# Redesigning a minibinder against anaerobic sulfite reductase subunit C

The target is anaerobic sulfite reductase subunit C, from bacteria; the sequence shown may be one domain of it.

Target sequence: MAKMRFTADRCIGCGACVKACSHHAVGCLALKNGKAVKEESACIGCGECVLACPTLAWQRKPDQLWQVRLGGRTSKKTPRVGKLFLNWVTEDVIKQVIVNLYEFEKEMLGGKPIYLHMGHLIDKGGYLRFKERVLRGVQLNPEAMVAERIYWAEDESVARMHLKPAGH

Starting design, a 76-residue minibinder: GFSRFDFELINLQTDEIYDVIILIGDNGLAIFISGEDGDFRAKPFPAENPDDADLEFLDEESFDYTEEEALEFLER

Computed backbone of the complex, before any changes:
Amino acid sequence: MAKMRFTADRCIGCGACVKACSHHAVGCLALKNGKAVKEESACIGCGECVLACPTLAWQRKPDQLWQVRLGGRTSKKTPRVGKLFLNWVTEDVIKQVIVNLYEFEKEMLGGKPIYLHMGHLIDKGGYLRFKERVLRGVQLNPEAMVAERIYWAEDESVARMHLKPAGH
Amino acid sequence: GFSRFDFELINLQTDEIYDVIILIGDNGLAIFISGEDGDFRAKPFPAENPDDADLEFLDEESFDYTEEEALEFLER
Repeated sequence: MAKMRFTADRCIGCGACVKACSHHAVGCLALKNGKAVKEESACIGCGECVLACPTLAWQRKPDQLWQVRLGGRTSKKTPRVGKLFLNWVTEDVIKQVIVNLYEFEKEMLGGKPIYLHMGHLIDKGGYLRFKERVLRGVQLNPEAMVAERIYWAEDESVARMHLKPAGH
Repeated sequence: GFSRFDFELINLQTDEIYDVIILIGDNGLAIFISGEDGDFRAKPFPAENPDDADLEFLDEESFDYTEEEALEFLER
């Protein structure tokens, strides 16, 4: 995945980025037809080309950030927006959360093979337990925000039906 | 048996919204992702070795499996 954006119209062909990359990094830049070209597979994302470029032809792409909402609806049901859980998080954060979600499910079920929706599992232990377990060990990026509370109660009659004790 | 988790992922650069369904069973998890360009699947995460999971669900490349195949895997 490319870490830098190249705007050819800004490139004046000076070679400053080529020299910087060769001297301070892996040397993956060259001049071709008066413009900088990069071997992307060799790029380590150090940004020396951005620092060296006098015209900002090289610019660092912003990190890809995501918002994560719990819930939501498929296109075949009345649409609703999910509840905000995480904002401005990286893909790596999301991957770590999904791994932890597997463990959370096992802990909440105690090894019993029952069919549940997410709302049941969160309600069983509460949102604070869900948040703490799912984020345990996760390296949050500095931009990240985590919801302090989530309100499920917009349709409490449905939620209560899913919480009926079975076999008590 | 298995559990179902529904997420929405919003790409904050493009405003694209992805509906994500995660099914968690005894043998791991399966991830189904719906976006504007269609549906795709991430590689199943096997319970036996969770650290080896390949969670490249945000890449355009995906592994082809049906919902039935995922459920069979999860219920073994």

Every structure and binding effect described here is computed by a model, not measured in an experiment.

## Ala53→Val / Asp59→Tyr

Both substitutions are in binder loops. In the starting design, which is the first working design, Ala53 has no steady contact with the target. Asp59 sits close to the target's Glu91, so two negative charges face each other.

The likely result is a tighter binder than the working design. Val53 now rests against the target's Ile98 and Val99, and Tyr59 forms a hydrogen bond with Glu91. A plausible reason is that tyrosine removes the charge clash, though the two changes are not separated. Both carry forward.

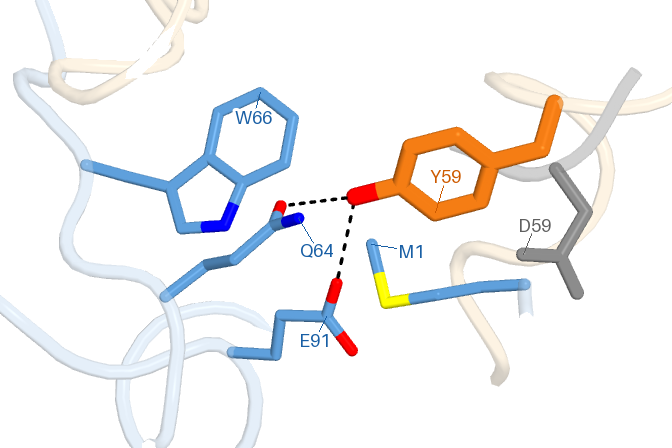
Asp59→Tyr in close-up, with the old binder laid onto the new pose: old side chain gray, new one orange, and target residues Met1, Gln64, Trp66 and Glu91 blue. Here and below, any dashes link polar atoms that lie close in one sampled model; only those that persist from model to model count as bonds in the text.

## Phe7→Ile / Leu9→Asn / Ile10→Asn / Gly35→Leu

Three of these positions lie on the binder's first strand. Phe7 nestles among the target's Val68, Leu70, Leu101 and Met118. Leu9 covers Trp66, Val68 and Ile94. Ile10 pairs backbone to backbone with Gln67 and lies along Gln67 and Arg69. Gly35, on the third strand, has no steady contact.

The predicted affinity of this variant falls far short of the working design's. The binder settles in a different place: Ile7 meets His120 instead, and Asn9, Asn10 and Leu35 have no steady contact. Polar asparagine probably suits this greasy surface poorly, but the blame cannot be divided. The working design stays.

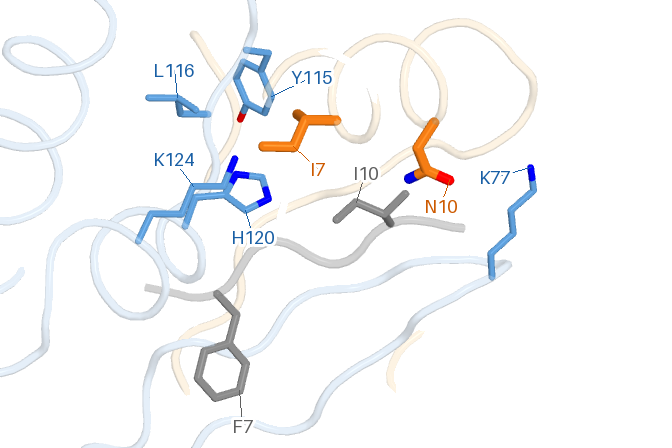
Phe7→Ile and Ile10→Asn, with the old binder laid onto the new pose, near target residues Lys77, Tyr115, Leu116, His120 and Lys124.

## Ser3→Val / Glu8→Lys / Glu36→Gln / Leu55→Ala

On the first strand, Ser3 hydrogen-bonds to the target's Glu105 and to the backbone of Leu116. Glu8 pairs through its backbone with Arg69, while its side chain bonds to Thr74 and to the backbone of Gly82. Leu55, in a loop, covers Glu91, Ile94 and Lys95. Glu36 has no steady contact.

Together these substitutions make predicted binding much weaker. Val3 keeps only nonpolar contacts, with Glu105, Leu109 and Leu121. Lys8 holds the Arg69 pairing but loses its side-chain hydrogen bonds, Ala55 reaches nothing, and the binder moves slightly. Alanine is probably too small to replace leucine at 55, though that need not be the whole story. None of the four is kept.

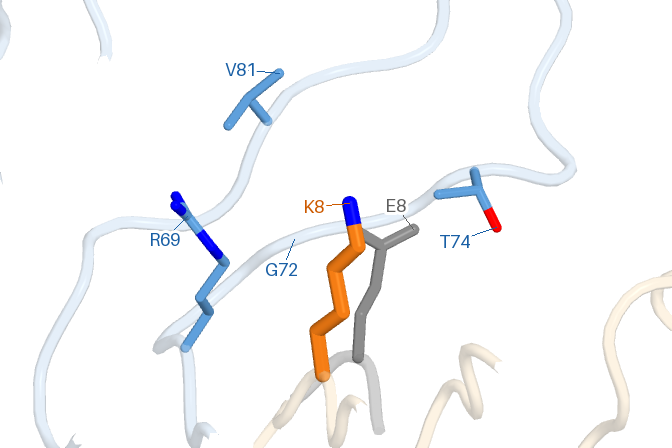
Glu8→Lys, with the old binder laid onto the new pose, near target residues Arg69, Gly72, Thr74 and Val81.

## Arg4→His / Tyr59→Ile

Arg4, on the first strand, pairs through its backbone with the target's Leu116 and Met118 and rests on His117. Tyr59 holds its hydrogen bond to Glu91.

With both substitutions in place, affinity for the target will probably decrease. His4 reproduces the contacts of Arg4. Ile59 has no steady contact, and its side chain cannot hydrogen-bond to Glu91, which is the likelier source of the loss. Arg4 and Tyr59 remain.

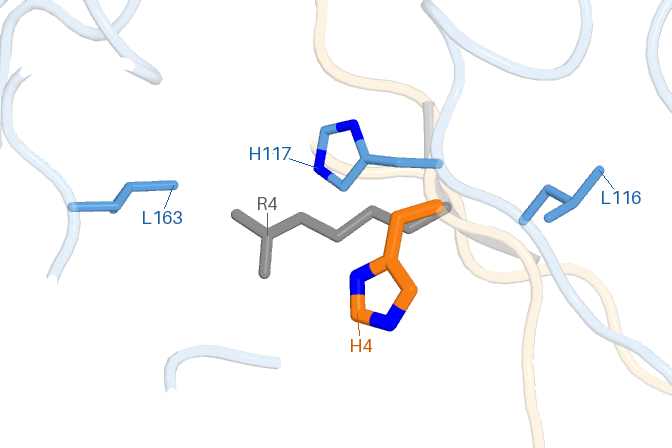
Arg4→His near target residues Leu116, His117 and Leu163.

## Glu8→Thr / Gly25→Ser

Glu8 still has its backbone pairing with Arg69 and its side-chain bonds to Thr74 and Gly82. Gly25, on the second strand, offers a backbone hydrogen bond to the target's Lys106.

This binder is likely on par with the working design. Thr8 keeps the Arg69 pairing and its side chain bonds to the backbone of Gly71 instead. Ser25 preserves the bond to Lys106. Both new side chains are small and polar, which probably suits these positions well enough. The variant is not carried forward.

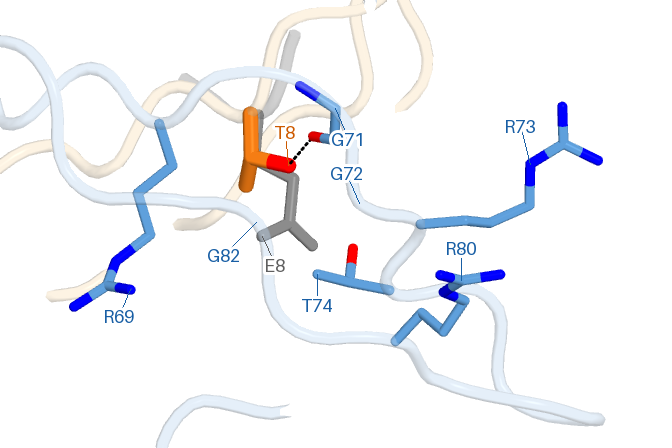
Glu8→Thr near target residues Arg69, Gly71, Gly72, Arg73, Thr74, Arg80 and Gly82.

## Ser3→Asn / Asp6→Asn / Asp26→Val / Glu56→Lys

Ser3 bonds to Glu105 and the backbone of Leu116. Asp6, also on the first strand, pairs backbone to backbone with the target's Gly71. In the loops, Asp26 hydrogen-bonds to Tyr115, and Glu56 bonds to the backbone of Met1.

The affinity predicted for this variant trails that of the working design. Asn3 keeps Glu105 and finds new backbone partners at Lys112, Ile114 and Tyr115, while Asn6 keeps its pairing. Val26 only grazes Tyr102, and Lys56 makes faint contact with Glu91. Valine's inability to hydrogen-bond may contribute, but nothing isolates it. The working design is unchanged.

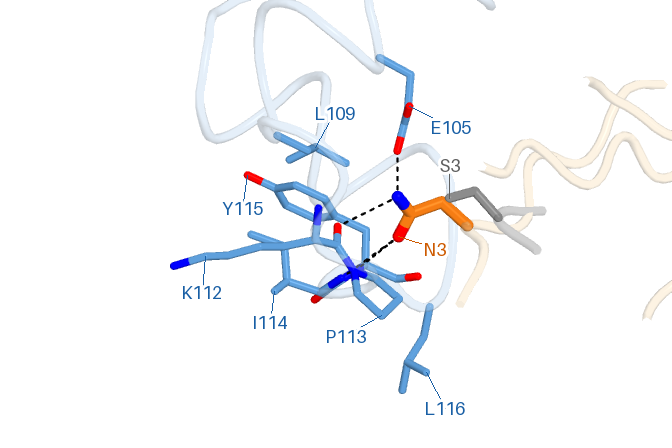
Ser3→Asn near target residues Glu105, Leu109, Lys112, Pro113, Ile114, Tyr115 and Leu116.

## Phe5→Tyr / Leu58→Asn

Phe5, on the first strand, fills a pocket lined by the target's Leu101, Phe104, Glu105, Met118 and Leu121. Leu58, in a loop, lies against Trp66.

The pair makes predicted binding much weaker. Tyr5 keeps most of its neighbors but loses Phe104, and Asn58 has no steady contact. Trading a greasy side chain for a polar one beside Trp66 is a reasonable suspect, although Tyr5 could share the cost. Phe5 and Leu58 stay.

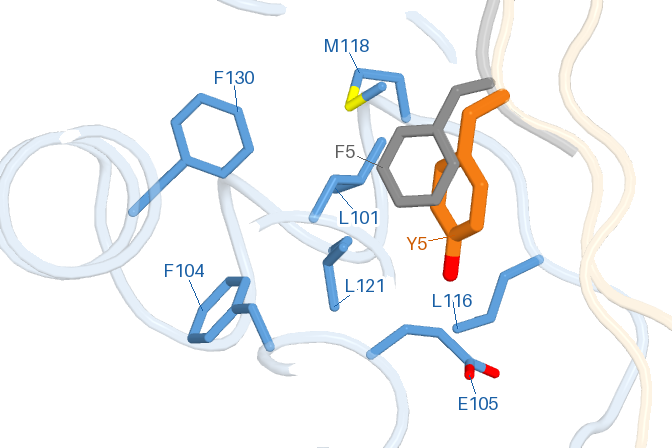
Phe5→Tyr near target residues Leu101, Phe104, Glu105, Leu116, Met118, Leu121 and Phe130.

## Gly28→Phe / Ile31→Leu

Both residues are on the third strand. Gly28 comes only faintly near the target's Tyr102, while Ile31 sits firmly against Ile98.

Given these substitutions, affinity for the target will probably decrease. Phe28 gains no firm contact despite its size, and Leu31 meets Ile98 only lightly. The binder also moves a little, and Leu58 loses Trp66. Leucine is as greasy as isoleucine, so a difference in shape may matter more than polarity here. Neither change is kept.

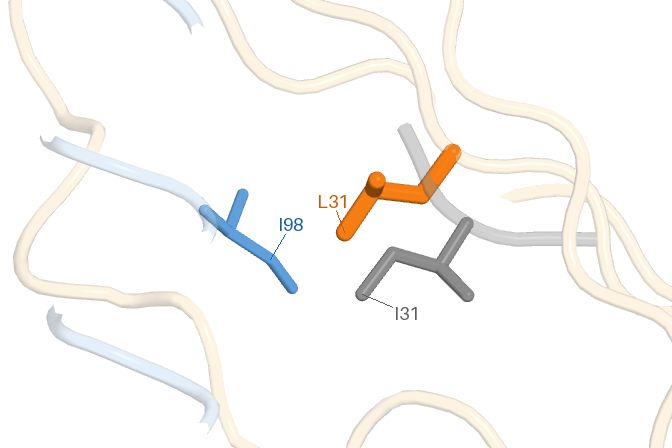
Ile31→Leu near the target's Ile98.

## Glu8→Asn / Leu9→Ile / Asn27→Ala / Asp37→Ala

Glu8 and Leu9 make the first-strand contacts already described, Leu9 with Trp66, Val68 and Ile94. Asn27 and Asp37, both in loops, have no steady contact with the target.

This variant is likely level with the working design. Asn8 keeps the Arg69 pairing and the bond to the backbone of Gly82, but not the one to Thr74. Ile9 retains Trp66 alone. Ala27 and Ala37 remain without contacts. Keeping a greasy residue on Trp66 may be enough at position 9. The working design does not change.

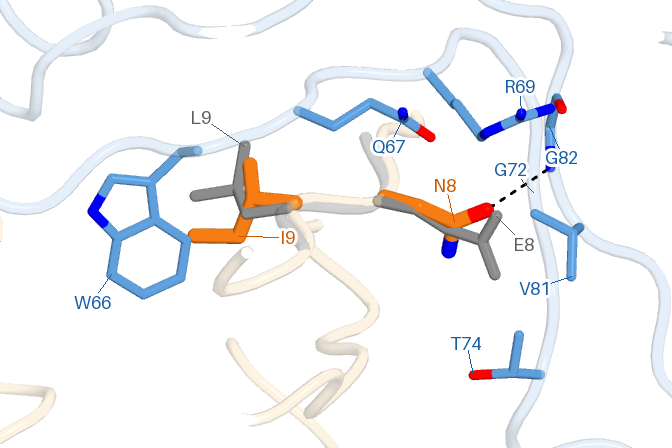
Glu8→Asn and Leu9→Ile near target residues Trp66, Gln67, Arg69, Gly72, Thr74, Val81 and Gly82.

## Glu8→Thr / Gln13→Ser / Ser34→Arg / Pro50→Val

Glu8 has its familiar bonds. Gln13, in a loop, lies against the target's Gln64. Ser34, on the third strand, grazes Ser75, and Pro50, in a loop, grazes Val99.

The predicted affinity of this variant exceeds that of the working design. Thr8 pairs through its backbone with both Arg69 and Gly71, and Ser13 keeps Gln64. Val50 now lies firmly against Val99 and Tyr102, a greasy match that may help. Arg34 is harder to explain, since it rests against Arg73, which has the same charge. No single change can be credited, and all four carry forward.

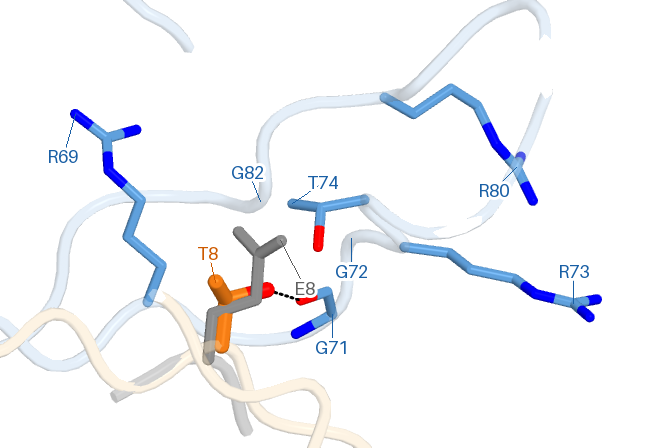
Glu8→Thr near target residues Arg69, Gly71, Gly72, Arg73, Thr74, Arg80 and Gly82.

## Phe7→Met / Leu29→Met

Phe7 rests among the target's Leu70, Leu101 and Met118. Leu29, on the third strand, covers Tyr102.

These substitutions make predicted binding no different. Met7 has only light contact with its surroundings, whereas Met29 keeps Tyr102 and adds Ile98. Methionine is also greasy, which may be why both positions accept it. The working design is retained.

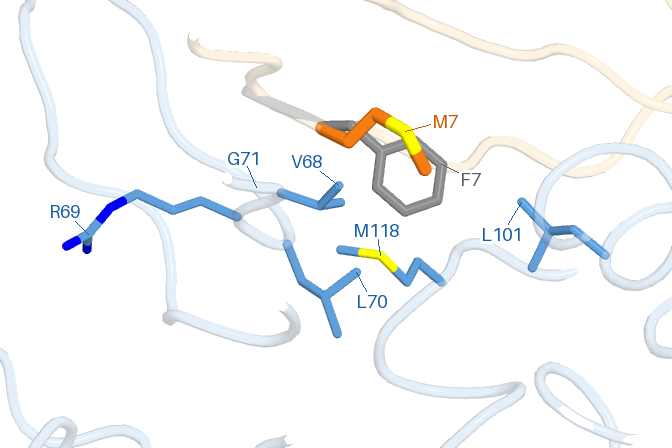
Phe7→Met near target residues Val68, Arg69, Leu70, Gly71, Leu101 and Met118.

## Asp26→Glu / Ile31→Glu / Ala47→Val / Leu55→Phe

Asp26 forms a salt bridge with the target's Lys106 and a hydrogen bond to Tyr115. Ile31 covers Ile98, Ala47 (in a loop) grazes Tyr102, and Leu55 covers Glu91 and Ile94.

With this set, affinity for the target will probably drop sharply. Glu26 keeps the charge but only brushes Lys106, Glu31 has no steady contact, Val47 is much like Ala47, and Phe55 moves over to Ile98. A charged side chain is a poor match for greasy Ile98, though it is only one candidate among the four. All are dropped.

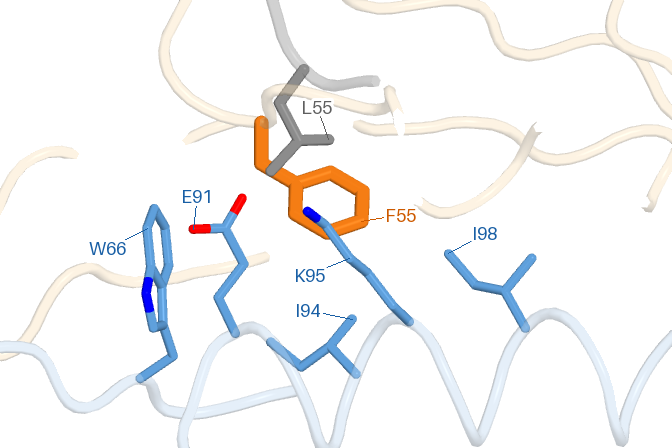
Leu55→Phe, with the old binder laid onto the new pose, near target residues Trp66, Glu91, Ile94, Lys95 and Ile98.

## Asp6→Glu / Ile17→Val / Asp19→Lys / Leu29→Glu

Asp6 pairs through its backbone with Gly71. On the second strand, Ile17 touches the target's Thr74, and Asp19 rests by Arg73 while hydrogen-bonding to Thr74 and Ser75. Leu29 covers Tyr102.

The binder is likely far looser than the working design. Glu6 keeps its pairing, but Val17, Lys19 and Glu29 have no steady contact. Lysine brings a positive charge toward positive Arg73, a probable part of the loss. The working design stands.

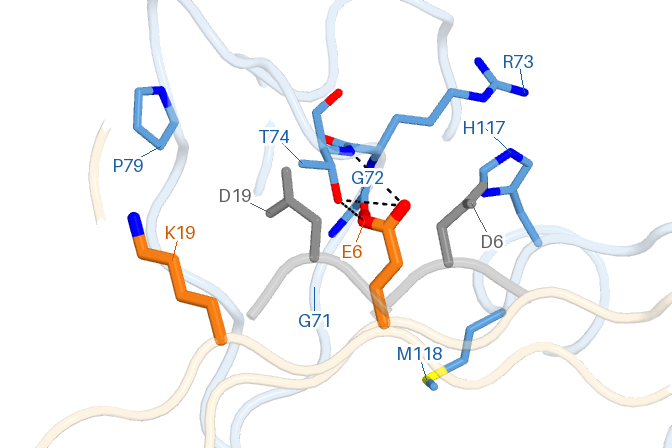
Asp6→Glu and Asp19→Lys near target residues Gly71, Gly72, Arg73, Thr74, Pro79, His117 and Met118.

## Ser3→Asn / Phe5→Leu

Ser3 still bonds to Glu105 and the backbone of Leu116, and Phe5 still fills its pocket.

The affinity predicted for this pair trails the working design's. Asn3 keeps both hydrogen-bond partners. Leu5 holds Leu101 and Met118 but loses Phe104, Glu105 and Leu121, probably because it is smaller. Phe5 and Ser3 remain.

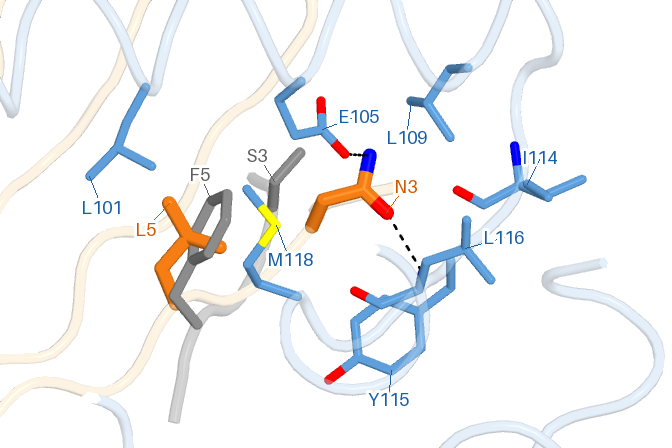
Ser3→Asn and Phe5→Leu near target residues Leu101, Glu105, Leu109, Ile114, Tyr115, Leu116 and Met118.

## Ser3→Asn / Glu67→Val

Ser3 has the same contacts as before. Glu67, on the binder's helix, has none that are steady.

Together the two changes make predicted binding no different. Asn3 keeps Glu105, adds Leu109 and bonds to the backbone of Ile114 rather than Leu116. Val67 still touches nothing. Asparagine is polar like serine, so it can plausibly do the same job. Neither change is carried forward.

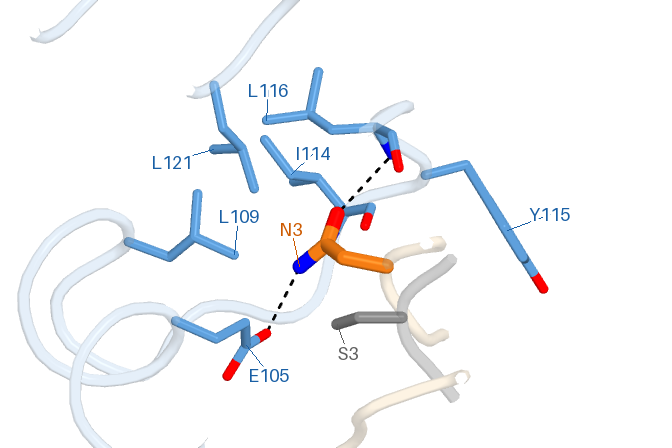
Ser3→Asn near target residues Glu105, Leu109, Ile114, Tyr115, Leu116 and Leu121.

## Arg4→Trp / Phe5→Tyr / Asp6→Ile / Gly25→Leu

Arg4 pairs with Leu116 and Met118, Phe5 fills its pocket, Asp6 pairs with Gly71, and Gly25 bonds through its backbone to Lys106.

With these substitutions, affinity for the target will probably decrease. Trp4 loses its backbone pairing and only grazes Met118. Tyr5 gains a hydrogen bond to Glu105 but gives up Phe104 and Met118. Ile6 and Leu25 keep their backbone bonds. The lost pairing at position 4 may weigh most, but this is not isolated. The working design is kept.

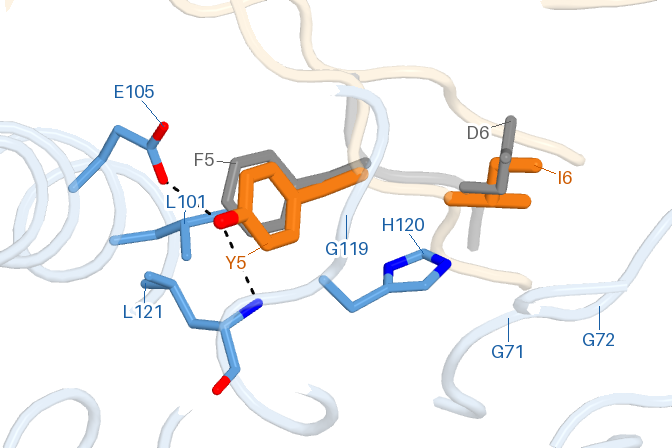
Phe5→Tyr and Asp6→Ile near target residues Gly71, Gly72, Leu101, Glu105, Gly119, His120 and Leu121.

## Phe7→Leu / Gly28→Tyr

Phe7 rests among Leu70, Leu101 and Met118, and Gly28 is faintly near Tyr102.

The result is likely a looser binder than the working design. Leu7 has only light contacts, Tyr28 gains nothing firm, and Thr8 loses its bonds to Gly71. The contacts don't settle the cause: Met7 also sits loosely, yet its variant is predicted to hold level. Both changes are left out.

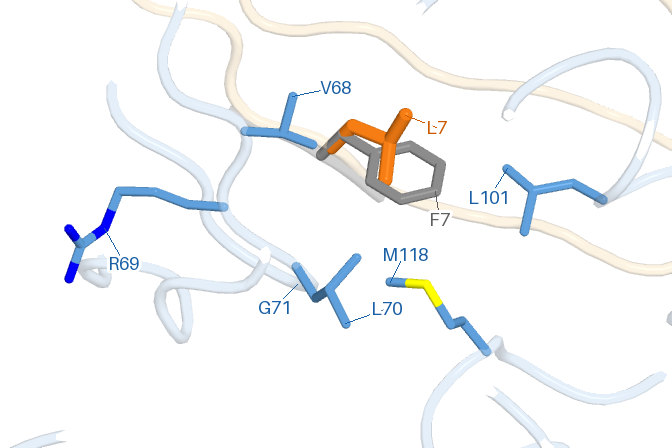
Phe7→Leu near target residues Val68, Arg69, Leu70, Gly71, Leu101 and Met118.

## Ser3→Phe / Leu9→Met / Gly28→Ser / Arg34→Lys

Ser3 bonds to Glu105 and Leu116, Leu9 covers Trp66 and Val68, Gly28 is faintly near Tyr102, and Arg34 rests against Arg73.

The predicted affinity of this variant trails that of the working design. Phe3 spreads over Glu105, Leu109, Leu116 and their neighbors, but it cannot make serine's hydrogen bonds, a likely drawback. Phe5 loses Phe104 and Glu105. Met9 trades Val68 for Ile94, Ser28 changes little, and Lys34 touches Ser75 instead of Arg73. The working design is unchanged.

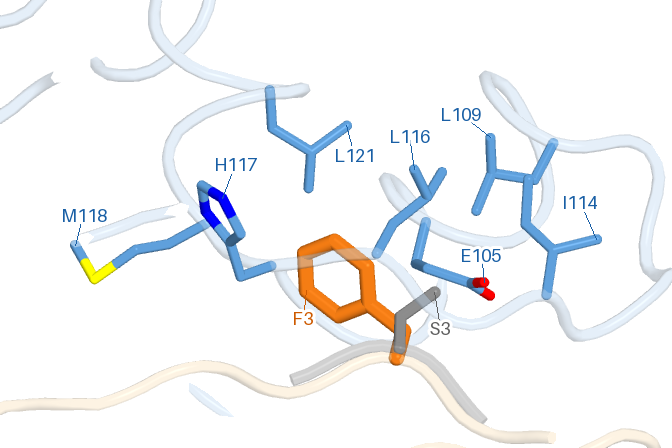
Ser3→Phe near target residues Glu105, Leu109, Ile114, Leu116, His117, Met118 and Leu121.

## The overall best design

The best predicted design is the variant that brought in Thr8, Ser13, Arg34 and Val50 on top of Val53 and Tyr59. It is predicted to bind better than the starting design.

Final design: GFSRFDFTLINLSTDEIYDVIILIGDNGLAIFIRGEDGDFRAKPFPAENVDDVDLEFLYEESFDYTEEEALEFLER

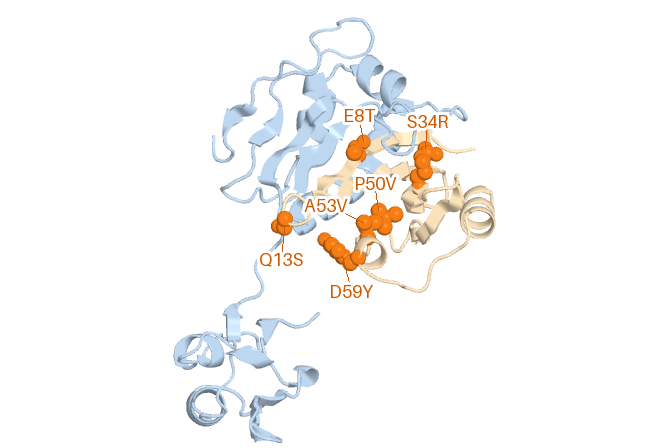
The whole final complex, with the target pale blue, the binder pale orange, and the side chains that differ from the start shown as orange spheres.

## What this target wants from a binder

The predictions favor a first strand that pairs along the target's backbone and presents greasy side chains. Phenylalanine looks best at position 5, since variants with tyrosine or leucine there are all weaker, though never tested alone. Position 7 accepts phenylalanine or methionine, and position 9 leucine or isoleucine. Leucine at 55 and 58 and isoleucine at 31 cover the surface around Trp66, Ile94 and Ile98, and small greasy residues at 50 and 53 appear in the improved designs.

Polar side chains are favored at particular spots. Position 3 suits serine, or probably asparagine, near Glu105. Position 8 tolerates glutamate, threonine or asparagine. Aspartate fits at 19, beside Thr74 and Ser75, and at 26, beside Lys106. Tyrosine at 59 can bond to Glu91.

What to avoid, with the caution that these changes came in groups: polar or charged residues on the greasy surface, a negative charge facing Glu91, and lysine at 19 near Arg73. Arg34 also lies by Arg73 in the best design, so like charges nearby are not always predicted to be costly. Bulk at position 28 earns no firm contact in any variant tried.